Design review of a minibinder against the OmpA-like domain of ArfA

The binder covered a surface made of a helix, neighboring strands and an adjoining loop on the OmpA-like domain of ArfA, a peptidoglycan-binding protein from Mycobacterium tuberculosis. The structures and binding effects described here, however plausible, were computed and not measured.

Target sequence: QSAINAVTGGPIAFGNDGASLIPADYEILNRVADKLKACPDARVTINGYTDNTGSEGINIPLSAQRAKIVADYLVARGVAGDHIATVGLGSVNPIASNATPEGRAKNRRVEIVVN

Starting minibinder, 94 residues: SLSREEKAERLKEILRAFIRDVGEEGFPIDEESARRAEEVVDRIVNVPGLGPRRFLLSVFVTAGVDVDSPETQRLFRKERHPKHFEAIEEVLRQ

This is the structural model for those sequences.
């Protein structure tokens, strides 16, 4: 986990619409892709998350879509697709308060875990 | 308490029974999706804060099962499958 934080610089943020990477994400993901390509045996799991608004029947598919967007970007950057697993986890594991818009924005994210 | 591997195997056993029961209720899950769903259990078994509904939704959505319809959403309710939900909750508490 510490090595993940060193590589990623933190979670990958998503906008309110739930489907768009923001400009800062591309810089992080390019570094992650470079590191993964340099370590050809590395495997990662990409965990998608939401804030606590909406039902889990909406949030789980949305979080899975977020994880896939990140995975697809890494593949487009040359990471082998069979080295990447994705999981949508919905609103578990908030990293900030869901009571504030700022906290909810932080919770709308993807985390990359080296296996 | 149970090891990670023991929890995962217990959850997979419950998942197989759940898949069988929903198939008999008219919501079949094909063999490939079921196999992928079991693989997802290994990825999420130690994720903190999962309850039975989130566990089942995460497993099936990640496996590629369409859960968007109102009919499918009803399958993932404790009132519909109380024994499966209770069993999952007991294992997740371990």
């Amino acid at each position: 986990q510490s090595a993940i934080n060193a590589v990623t610089g933190g979670p990958i943020a998503f906008g309110n619409d739930g489907a768009s990477l923001i400009p800062a994400d591309y810089e992080i993901l390019n570094r992650v892709a470079d590191k993964l390509k340099a370590c050809p045996d590395a495997r990662v799991t990409i965990n998608g998350y939401t804030d606590n608004t909406g039902s889990e029947g909406i949030n789980i598919p949305l979080s899975a879509q977020r994880a896939k967007i990140v995975a697809d970007y890494l593949v487009a950057r040359g990471v082998a697709g069979d080295h990447i697993a994705t999981v949508g986890l919905g609103s578990v594991n908030p990293i900030a308060s869901n009571a504030t818009p700022e906290g909810r924005a932080k919770n709308r994210r993807v985390e990359i875990v080296v296996n | 308490s149970l090891s990670r591997e023991e929890k995962a195997e217990r959850l997979k056993e419950i998942l197989r029974a759940f898949i069988r029961d929903v198939g008999e209720e008219g919501f079949p899950i094909d063999e490939e999706s079921a196999r992928r769903a079991e693989e997802v259990v290994d990825r999420i078994v130690n994720v903190p804060g999962l309850g039975p509904r989130r566990f089942l939704l995460s497993v099936f959505v990640t496996a590629g099962v369409d859960v968007d319809s109102p009919e499918t959403q009803r399958l993932f309710r404790k009132e519909r499958h109380p024994k499966h939900f209770e069993a999952i909750e007991e294992v997740l508490r371990q």

At the start, the binder's second helix and the loop after it laid Arg43, Ile44 and Val47 along target Ala85, Val87 and Leu89. Its third helix, from Arg54 to Thr62, met target Glu56, Ile60 and Pro61 on the helix, Gly88 on the strand, and Ser91 and Val92 beyond it. Below, residues belong to the binder unless marked as the target's.

The first step changed Val61 to Lys in the third helix, where the valine rested against target Ile60 and Pro61. The prediction was that this binder was likely far looser than the running best, then the starting design. No reliable bound structure emerged, possibly because a charged amine was costly to bury against those nonpolar side chains. Val61 stayed.

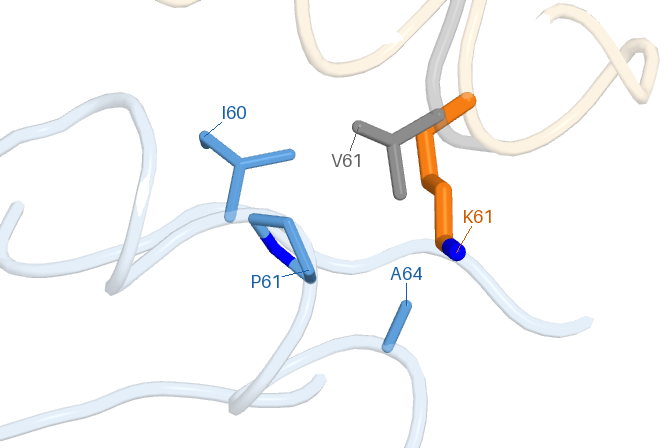
Val61 to Lys near target Ile60, Pro61 and Ala64, with the old side chain in gray, the new one in orange and target residues in blue. Here and below, any dashes link polar atoms that lie close in one sampled model; the text goes by what most predictions agree on, which may be fewer bonds.

The second step combined Arg53 to Val with Arg54 to Tyr, both in the third helix. Arg53 only grazed target Glu56 and Gly57, while Arg54 formed a salt bridge with target Glu56, hydrogen-bonded to target Ser91 and lay against target Val92. Modeling suggested that the pair greatly loosened binding versus the running best, and it was dropped. The binder could not be placed with confidence, and the loss could not be assigned to either mutation alone.

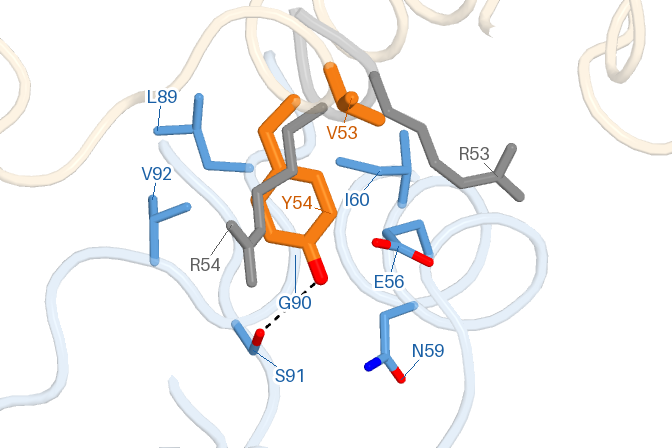
Arg53 to Val and Arg54 to Tyr, with target residues including Glu56, Ile60, Ser91 and Val92.

The third step tried Val61 to Tyr, again at the contact with target Ile60 and Pro61. The computed result was a probable wash, so valine remained. The ring kept both contacts and reached target Ala64. Elsewhere, Arg43 gained a hydrogen bond to target Asn115 and Asp68 met target Gly57, but Leu57 left target Ile60. The site apparently had room for a ring, with gains and losses perhaps cancelling.

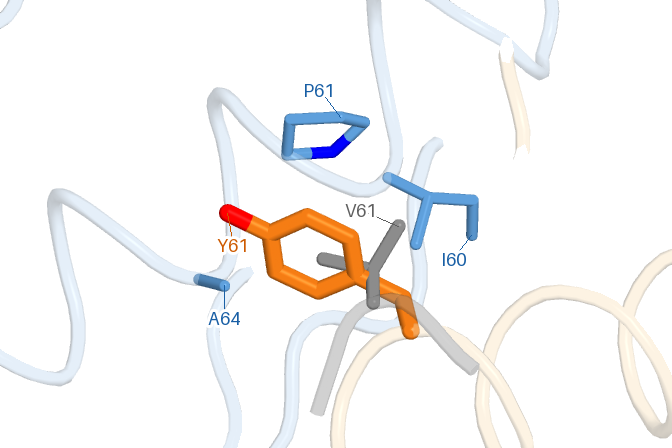
Val61 to Tyr beside target Ile60, Pro61 and Ala64.

The fourth step changed Thr62 to Ser in the third helix, where the threonine hydrogen-bonded to the backbone of target Gly88. By prediction this was probably a far better binder, and it became the running best. Serine kept the hydrogen bond, and Ile44 lost its contact with target Val87, so no added contact explained the gain. Serine is threonine without the methyl group, and the smaller side chain may have fitted more easily against the target strand.

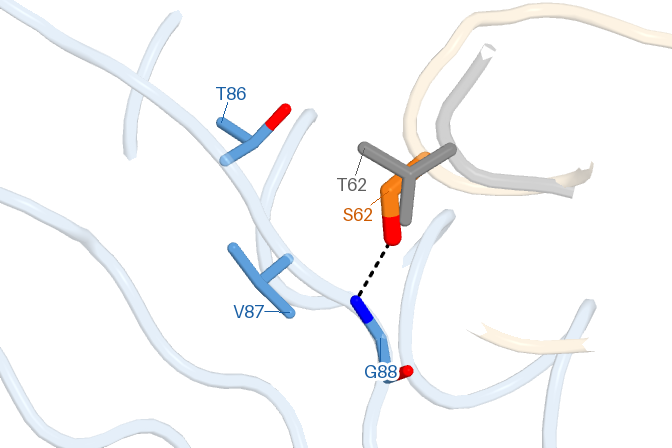
Thr62 to Ser next to target Thr86, Val87 and Gly88.

The fifth step changed Val47 to Ile, in the loop that leaned on target Leu89. The binder was predicted to be slightly tighter than the running best, and the mutation was carried forward with Ser62. Isoleucine held the same contact, and Ile44 regained target Val87. The extra carbon plausibly filled this hydrophobic patch a little better.

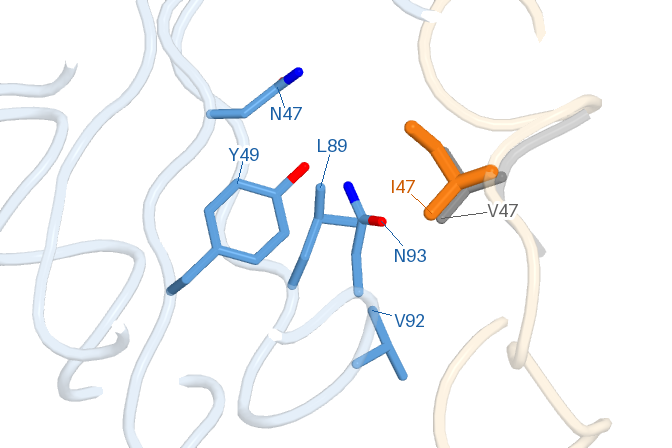
Val47 to Ile among target Tyr49, Leu89, Val92 and Asn93.

The sixth step changed Arg43 to Leu in the second helix. In the running best, the arginine lay across target Thr45 and Val87 and hydrogen-bonded to the former. The modeled complex suggested essentially unchanged binding, and Arg43 was retained. Leucine touched only target Val87, which Val40 no longer reached. Neither the charge nor the hydrogen bond therefore seemed essential here.

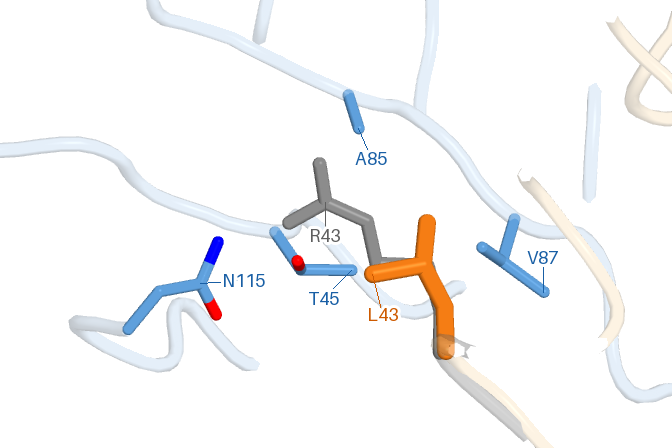
Arg43 to Leu facing target Thr45, Ala85, Val87 and Asn115.

The seventh step paired Arg43 to Leu with Val61 to Ser, replacing the arginine over target Thr45 and Val87 and the valine over target Ile60 and Pro61. The calculation indicated a probable slight impairment, and neither was kept. Leu43 again touched target Val87, while Ser61 only skimmed the target helix. Val67 and Asp68 picked up target Pro61, and Ser62 met target Val87. Since Leu43 alone had been neutral, the small cost probably came from lost nonpolar packing at position 61.

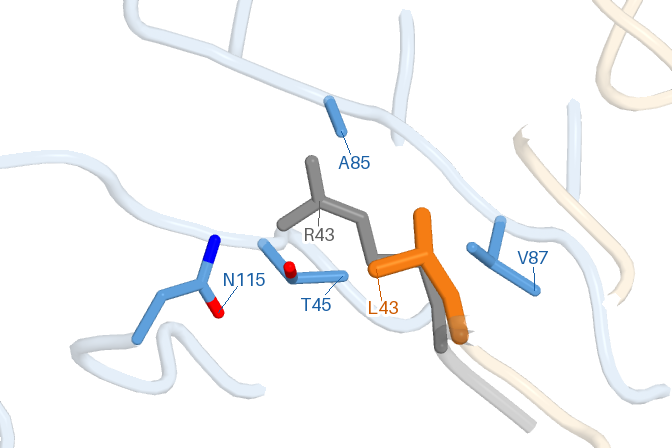
Arg43 to Leu, one mutation of the pair, with target Thr45, Ala85, Val87 and Asn115.

The eighth step changed Gln73 to Leu in the fourth helix, where the glutamine just brushed target Gly57. In the model this was probably a neutral change, and it was not adopted. Leucine settled against that glycine, while Arg54 lost a contact with target Ile60. Having no side chain, glycine may have offered too little surface to reward a hydrophobic partner.

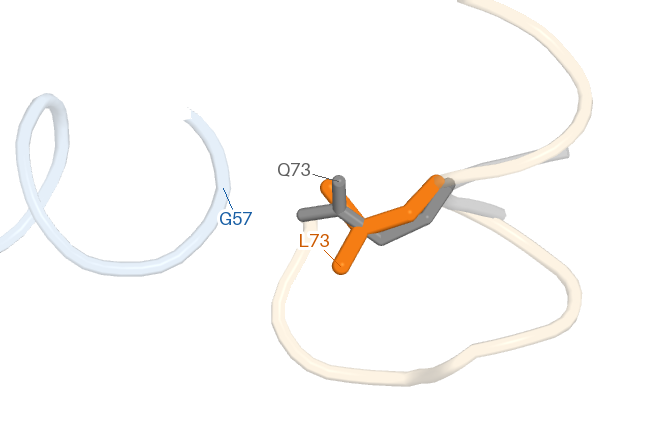
Gln73 to Leu near target Gly57.

The ninth step combined Arg43 to Trp with Ser62 to Val. The arginine had contacted target Thr45 and Val87, and the serine had bonded to the backbone of target Gly88. Binding was expected to be far looser than in the running best, and the pair was set aside. There was no dependable pose to inspect. Valine has a branched side chain and no hydroxyl, and tryptophan is very bulky, so either could have been responsible.

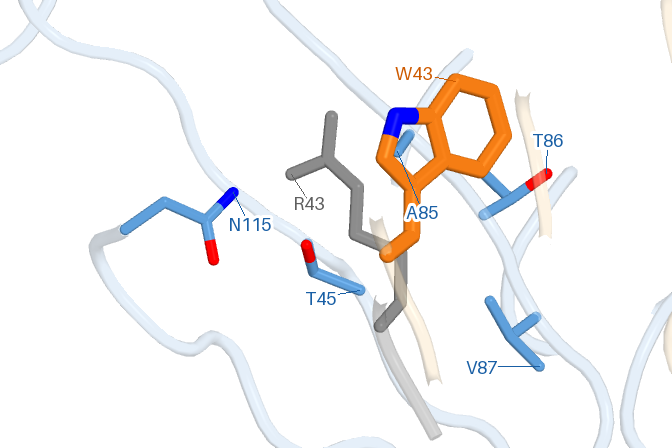
Arg43 to Trp, one mutation of the pair, with target Thr45, Ala85, Thr86 and Val87.

The tenth step changed Arg53 to Asn. By now this third-helix arginine formed a salt bridge with target Glu56. The modeled complex pointed to looser binding than the running best, so Arg53 stayed. Asparagine hardly reached the glutamate, and new contacts from Gln73 to target Gly57 and from Ser62 to target Val87 did not compensate. A short, neutral side chain seemed to give up the charge pair with nothing to replace it.

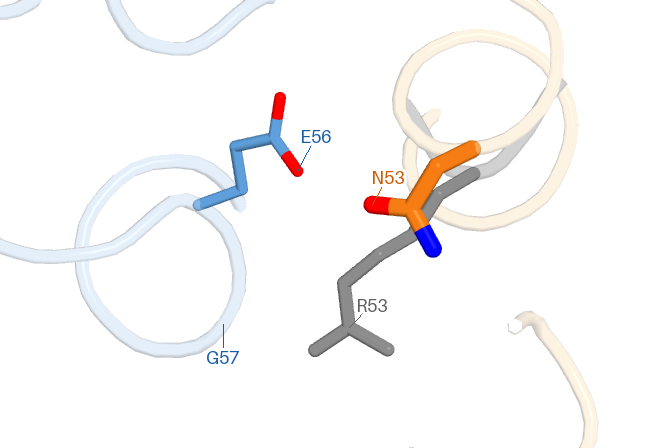
Arg53 to Asn opposite target Glu56 and Gly57.

The eleventh step tried Arg53 to Tyr at the same salt bridge with target Glu56. The prediction was a probable wash, which left the running best unchanged. Tyrosine lay against the glutamate and Gln73 hydrogen-bonded to the backbone of target Gly57, while Val40 lost target Val87 and Leu57 lost target Glu56. Taken with the asparagine result, this suggested that reaching the glutamate mattered, and that packing could stand in for charge.

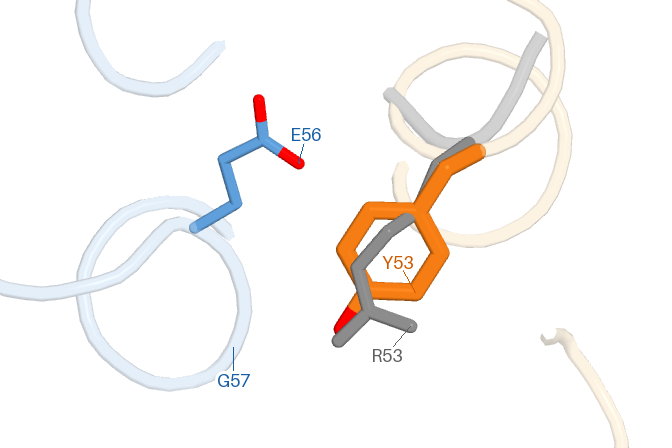
Arg53 to Tyr opposite target Glu56 and Gly57.

The twelfth step changed Pro70 to Arg, at a fourth-helix position with no consistent target contact. It was computed to be probably neutral and was not kept. The arginine found no lasting partner either, and although a few contacts shifted elsewhere, the position seemed too far from the target to matter.

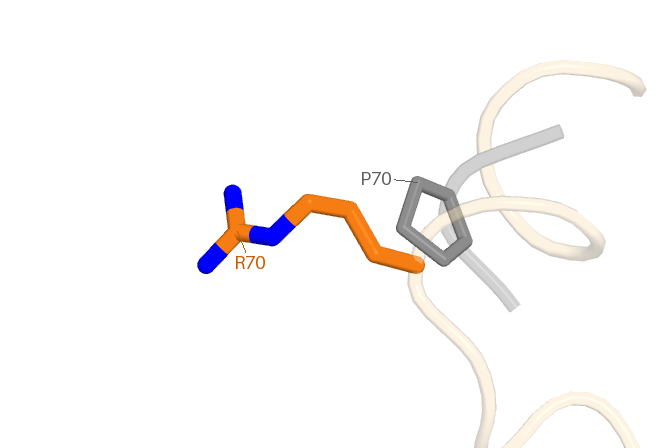
Pro70 to Arg, with no target residue close enough to be drawn.

The thirteenth step changed Ser62 to Thr, restoring the starting residue at the hydrogen bond to target Gly88. The model made this binder likely far looser than the running best, and serine stayed. Threonine still made the bond, but Arg43 switched its hydrogen bond from target Thr45 to the backbone of target Thr86, Val40 left target Val87, and Arg54 left target Ile60. This mirrored the fourth step and suggested that one methyl group could alter how the binder was seated.

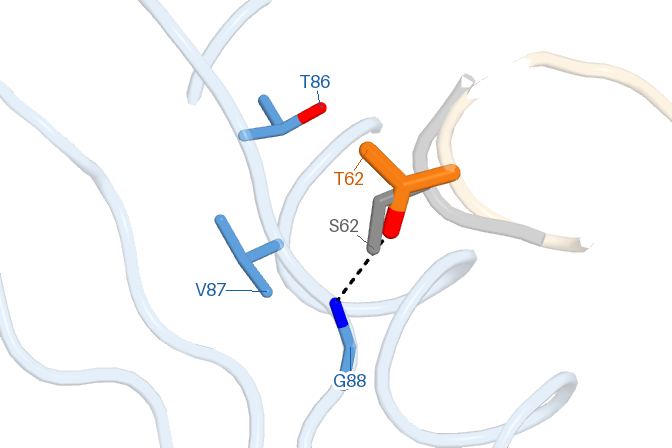
Ser62 to Thr next to target Thr86, Val87 and Gly88.

The fourteenth step combined Arg43 to Glu with Arg54 to Glu. Arg43 had covered target Thr45 and Val87, while Arg54 had paired with target Glu56 and touched target Ile60 and Val92. Modeling suggested much looser binding than the running best, and both were discarded. No trustworthy complex was obtained. Repulsion between Glu54 and target Glu56 was a plausible cause, though neither charge reversal was tested alone.

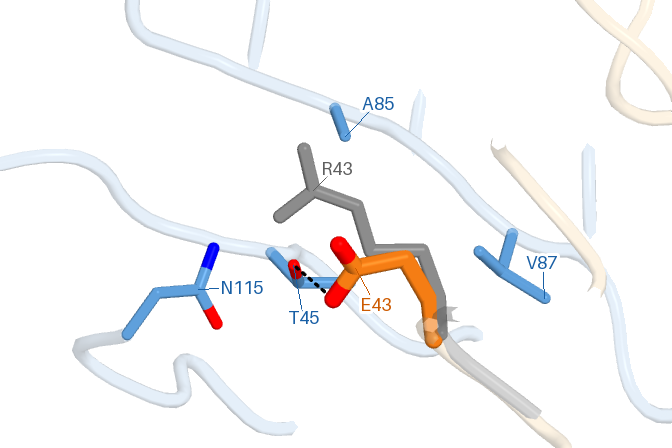
Arg43 to Glu, one mutation of the pair, with target Thr45, Ala85, Val87 and Asn115.

The fifteenth step combined Ser58 to Ile with Ser62 to Thr. These serines, a turn apart on the third helix, both hydrogen-bonded to the backbone of target Gly88. The computed outcome was a probable large impairment, and both serines were retained. Ile58 lay against target Ile60 and Leu89, Thr62 scarcely met the strand, and both hydrogen bonds disappeared, as did the hold of Arg43 on target Thr45. Because Thr62 alone had been very costly, the effect of Ile58 remained uncertain.

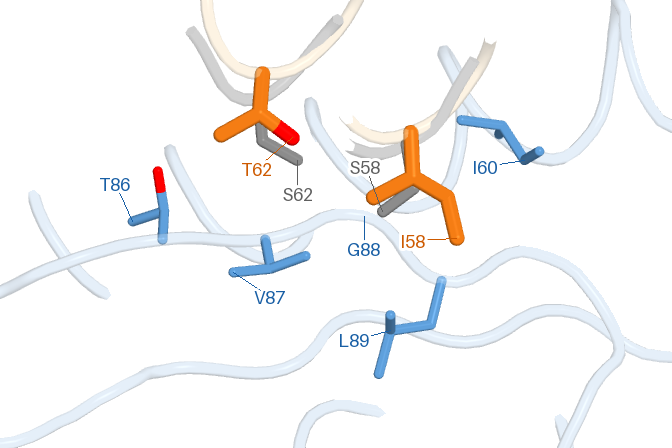
Ser58 to Ile and Ser62 to Thr, with target Ile60 and Thr86 through Leu89.

The sixteenth step changed Ile44 to Val in the second helix, where the isoleucine spanned target Val87 and Leu89. By prediction the change was probably neutral, and Ile44 remained. Valine kept only target Leu89, and Arg43 lost its hydrogen bond to target Thr45. Both lost contacts appeared to be dispensable.

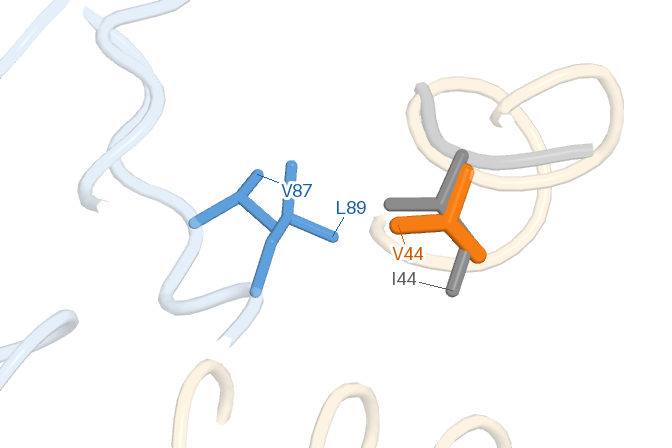
Ile44 to Val beside target Val87 and Leu89.

The seventeenth step changed Val61 to Met, over target Ile60 and Pro61. The binder was predicted to be far looser than the running best, so valine stayed. Methionine touched both residues and target Ala64, much as tyrosine had. Ser62 gained a hydrogen bond to the backbone of target Thr86, among other shifts, and Arg54 lost target Ile60. The contacts did not explain so large a drop, and size alone was an unlikely cause, since tyrosine had been tolerated, albeit in the starting design.

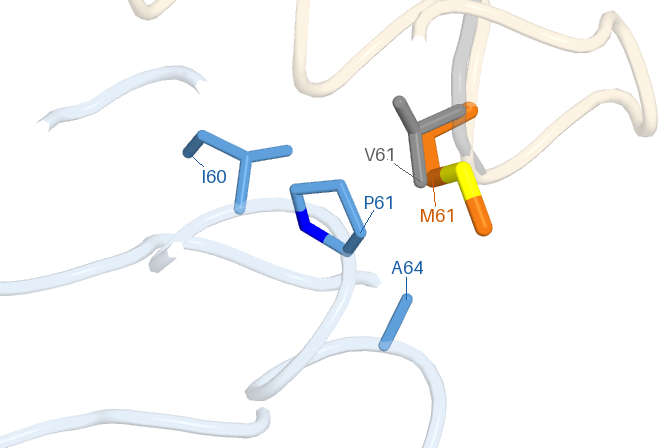
Val61 to Met beside target Ile60, Pro61 and Ala64.

The eighteenth step changed Arg43 to Phe, where the arginine hydrogen-bonded to target Thr45 and rested on it and target Val87. The modeled complex suggested looser binding than the running best, and Arg43 was kept. The ring covered target Thr45, Ala85 and Val87 without the hydrogen bond, and Ile44 lost target Val87. Leucine had given up the same bond at no apparent cost, so the broad, rigid ring may simply have fitted these strands less well.

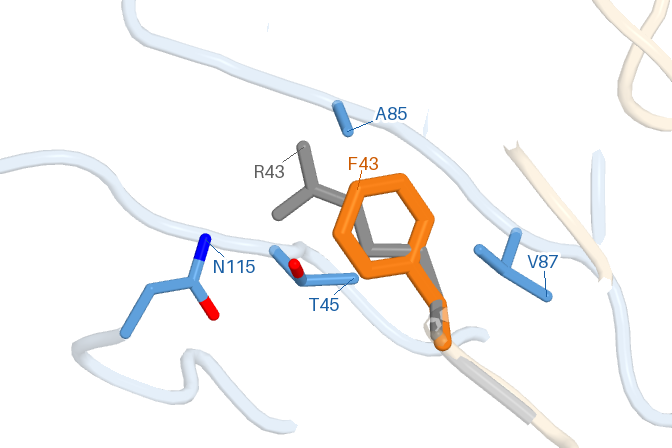
Arg43 to Phe facing target Thr45, Ala85, Val87 and Asn115.

The nineteenth step combined Arg54 to Gly with Gln73 to Leu. The arginine had formed a salt bridge with target Glu56 and rested on target Ile60 and Val92, while the glutamine had grazed target Gly57. The prediction was a probable improvement, and both mutations entered the running best. Gly54 made only glancing contact with target Glu56 and Ile60, and Leu73 had no stable partner. Leu73 alone had been neutral, which pointed to Gly54 or to the combination. The contacts did not account for the gain, though removing a long side chain may have eased crowding while Arg53 still paired with target Glu56.

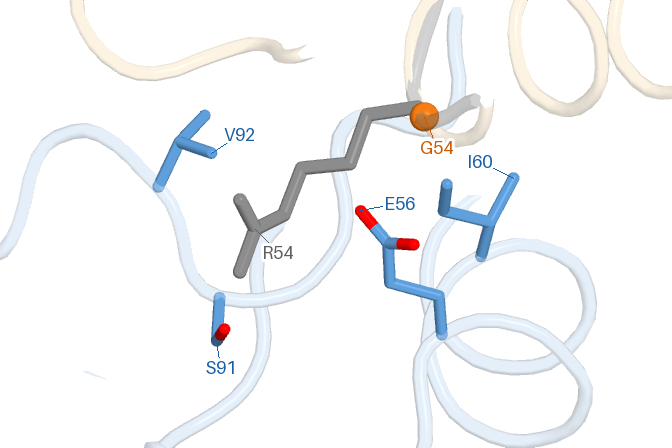
Arg54 to Gly, one mutation of the pair, with target Glu56, Ile60, Ser91 and Val92.

The best design overall carried Val47 to Ile, Arg54 to Gly, Thr62 to Ser and Gln73 to Leu. It was predicted to be a far better binder than the starting design, and its interface was modeled with confidence.

Final minibinder: SLSREEKAERLKEILRAFIRDVGEEGFPIDEESARRAEEVVDRIVNIPGLGPRGFLLSVFVSAGVDVDSPETLRLFRKERHPKHFEAIEEVLRQ

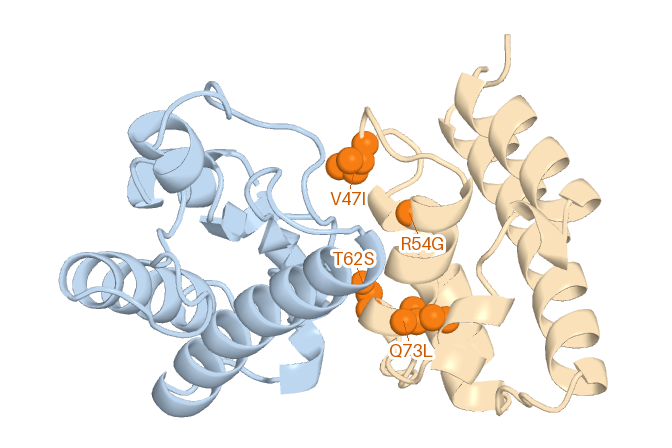
The whole final complex, with the target in pale blue, the binder in pale orange and the side chains that differ from the start as orange spheres.

For this target, the predictions favored an interface centered on the binder's third helix, with Ser58 and Ser62 offering small hydroxyl side chains to the backbone of target Gly88. The clearest preference was for serine at 62, where even threonine was very costly. Leu57 and Val61 supplied nonpolar cover for the target helix around Ile60. Position 61 favored valine and tolerated tyrosine in the starting design, while lysine and methionine were the residues to avoid. Position 53 called for a side chain long enough to engage target Glu56, such as arginine or tyrosine rather than asparagine.

Along the target's strands and Leu89, the predictions favored isoleucine or valine at 44, isoleucine by a slight margin at 47, and arginine or leucine over phenylalanine at 43. Position 54 did not appear to need its salt bridge, although glycine was tried there only alongside Leu73. Designs with tyrosine or glutamate at 54, tryptophan or glutamate at 43, isoleucine at 58, or valine at 53 or 62 were predicted to bind far more loosely, but each of those mutations came in a pair, so the case against any one of them was weaker.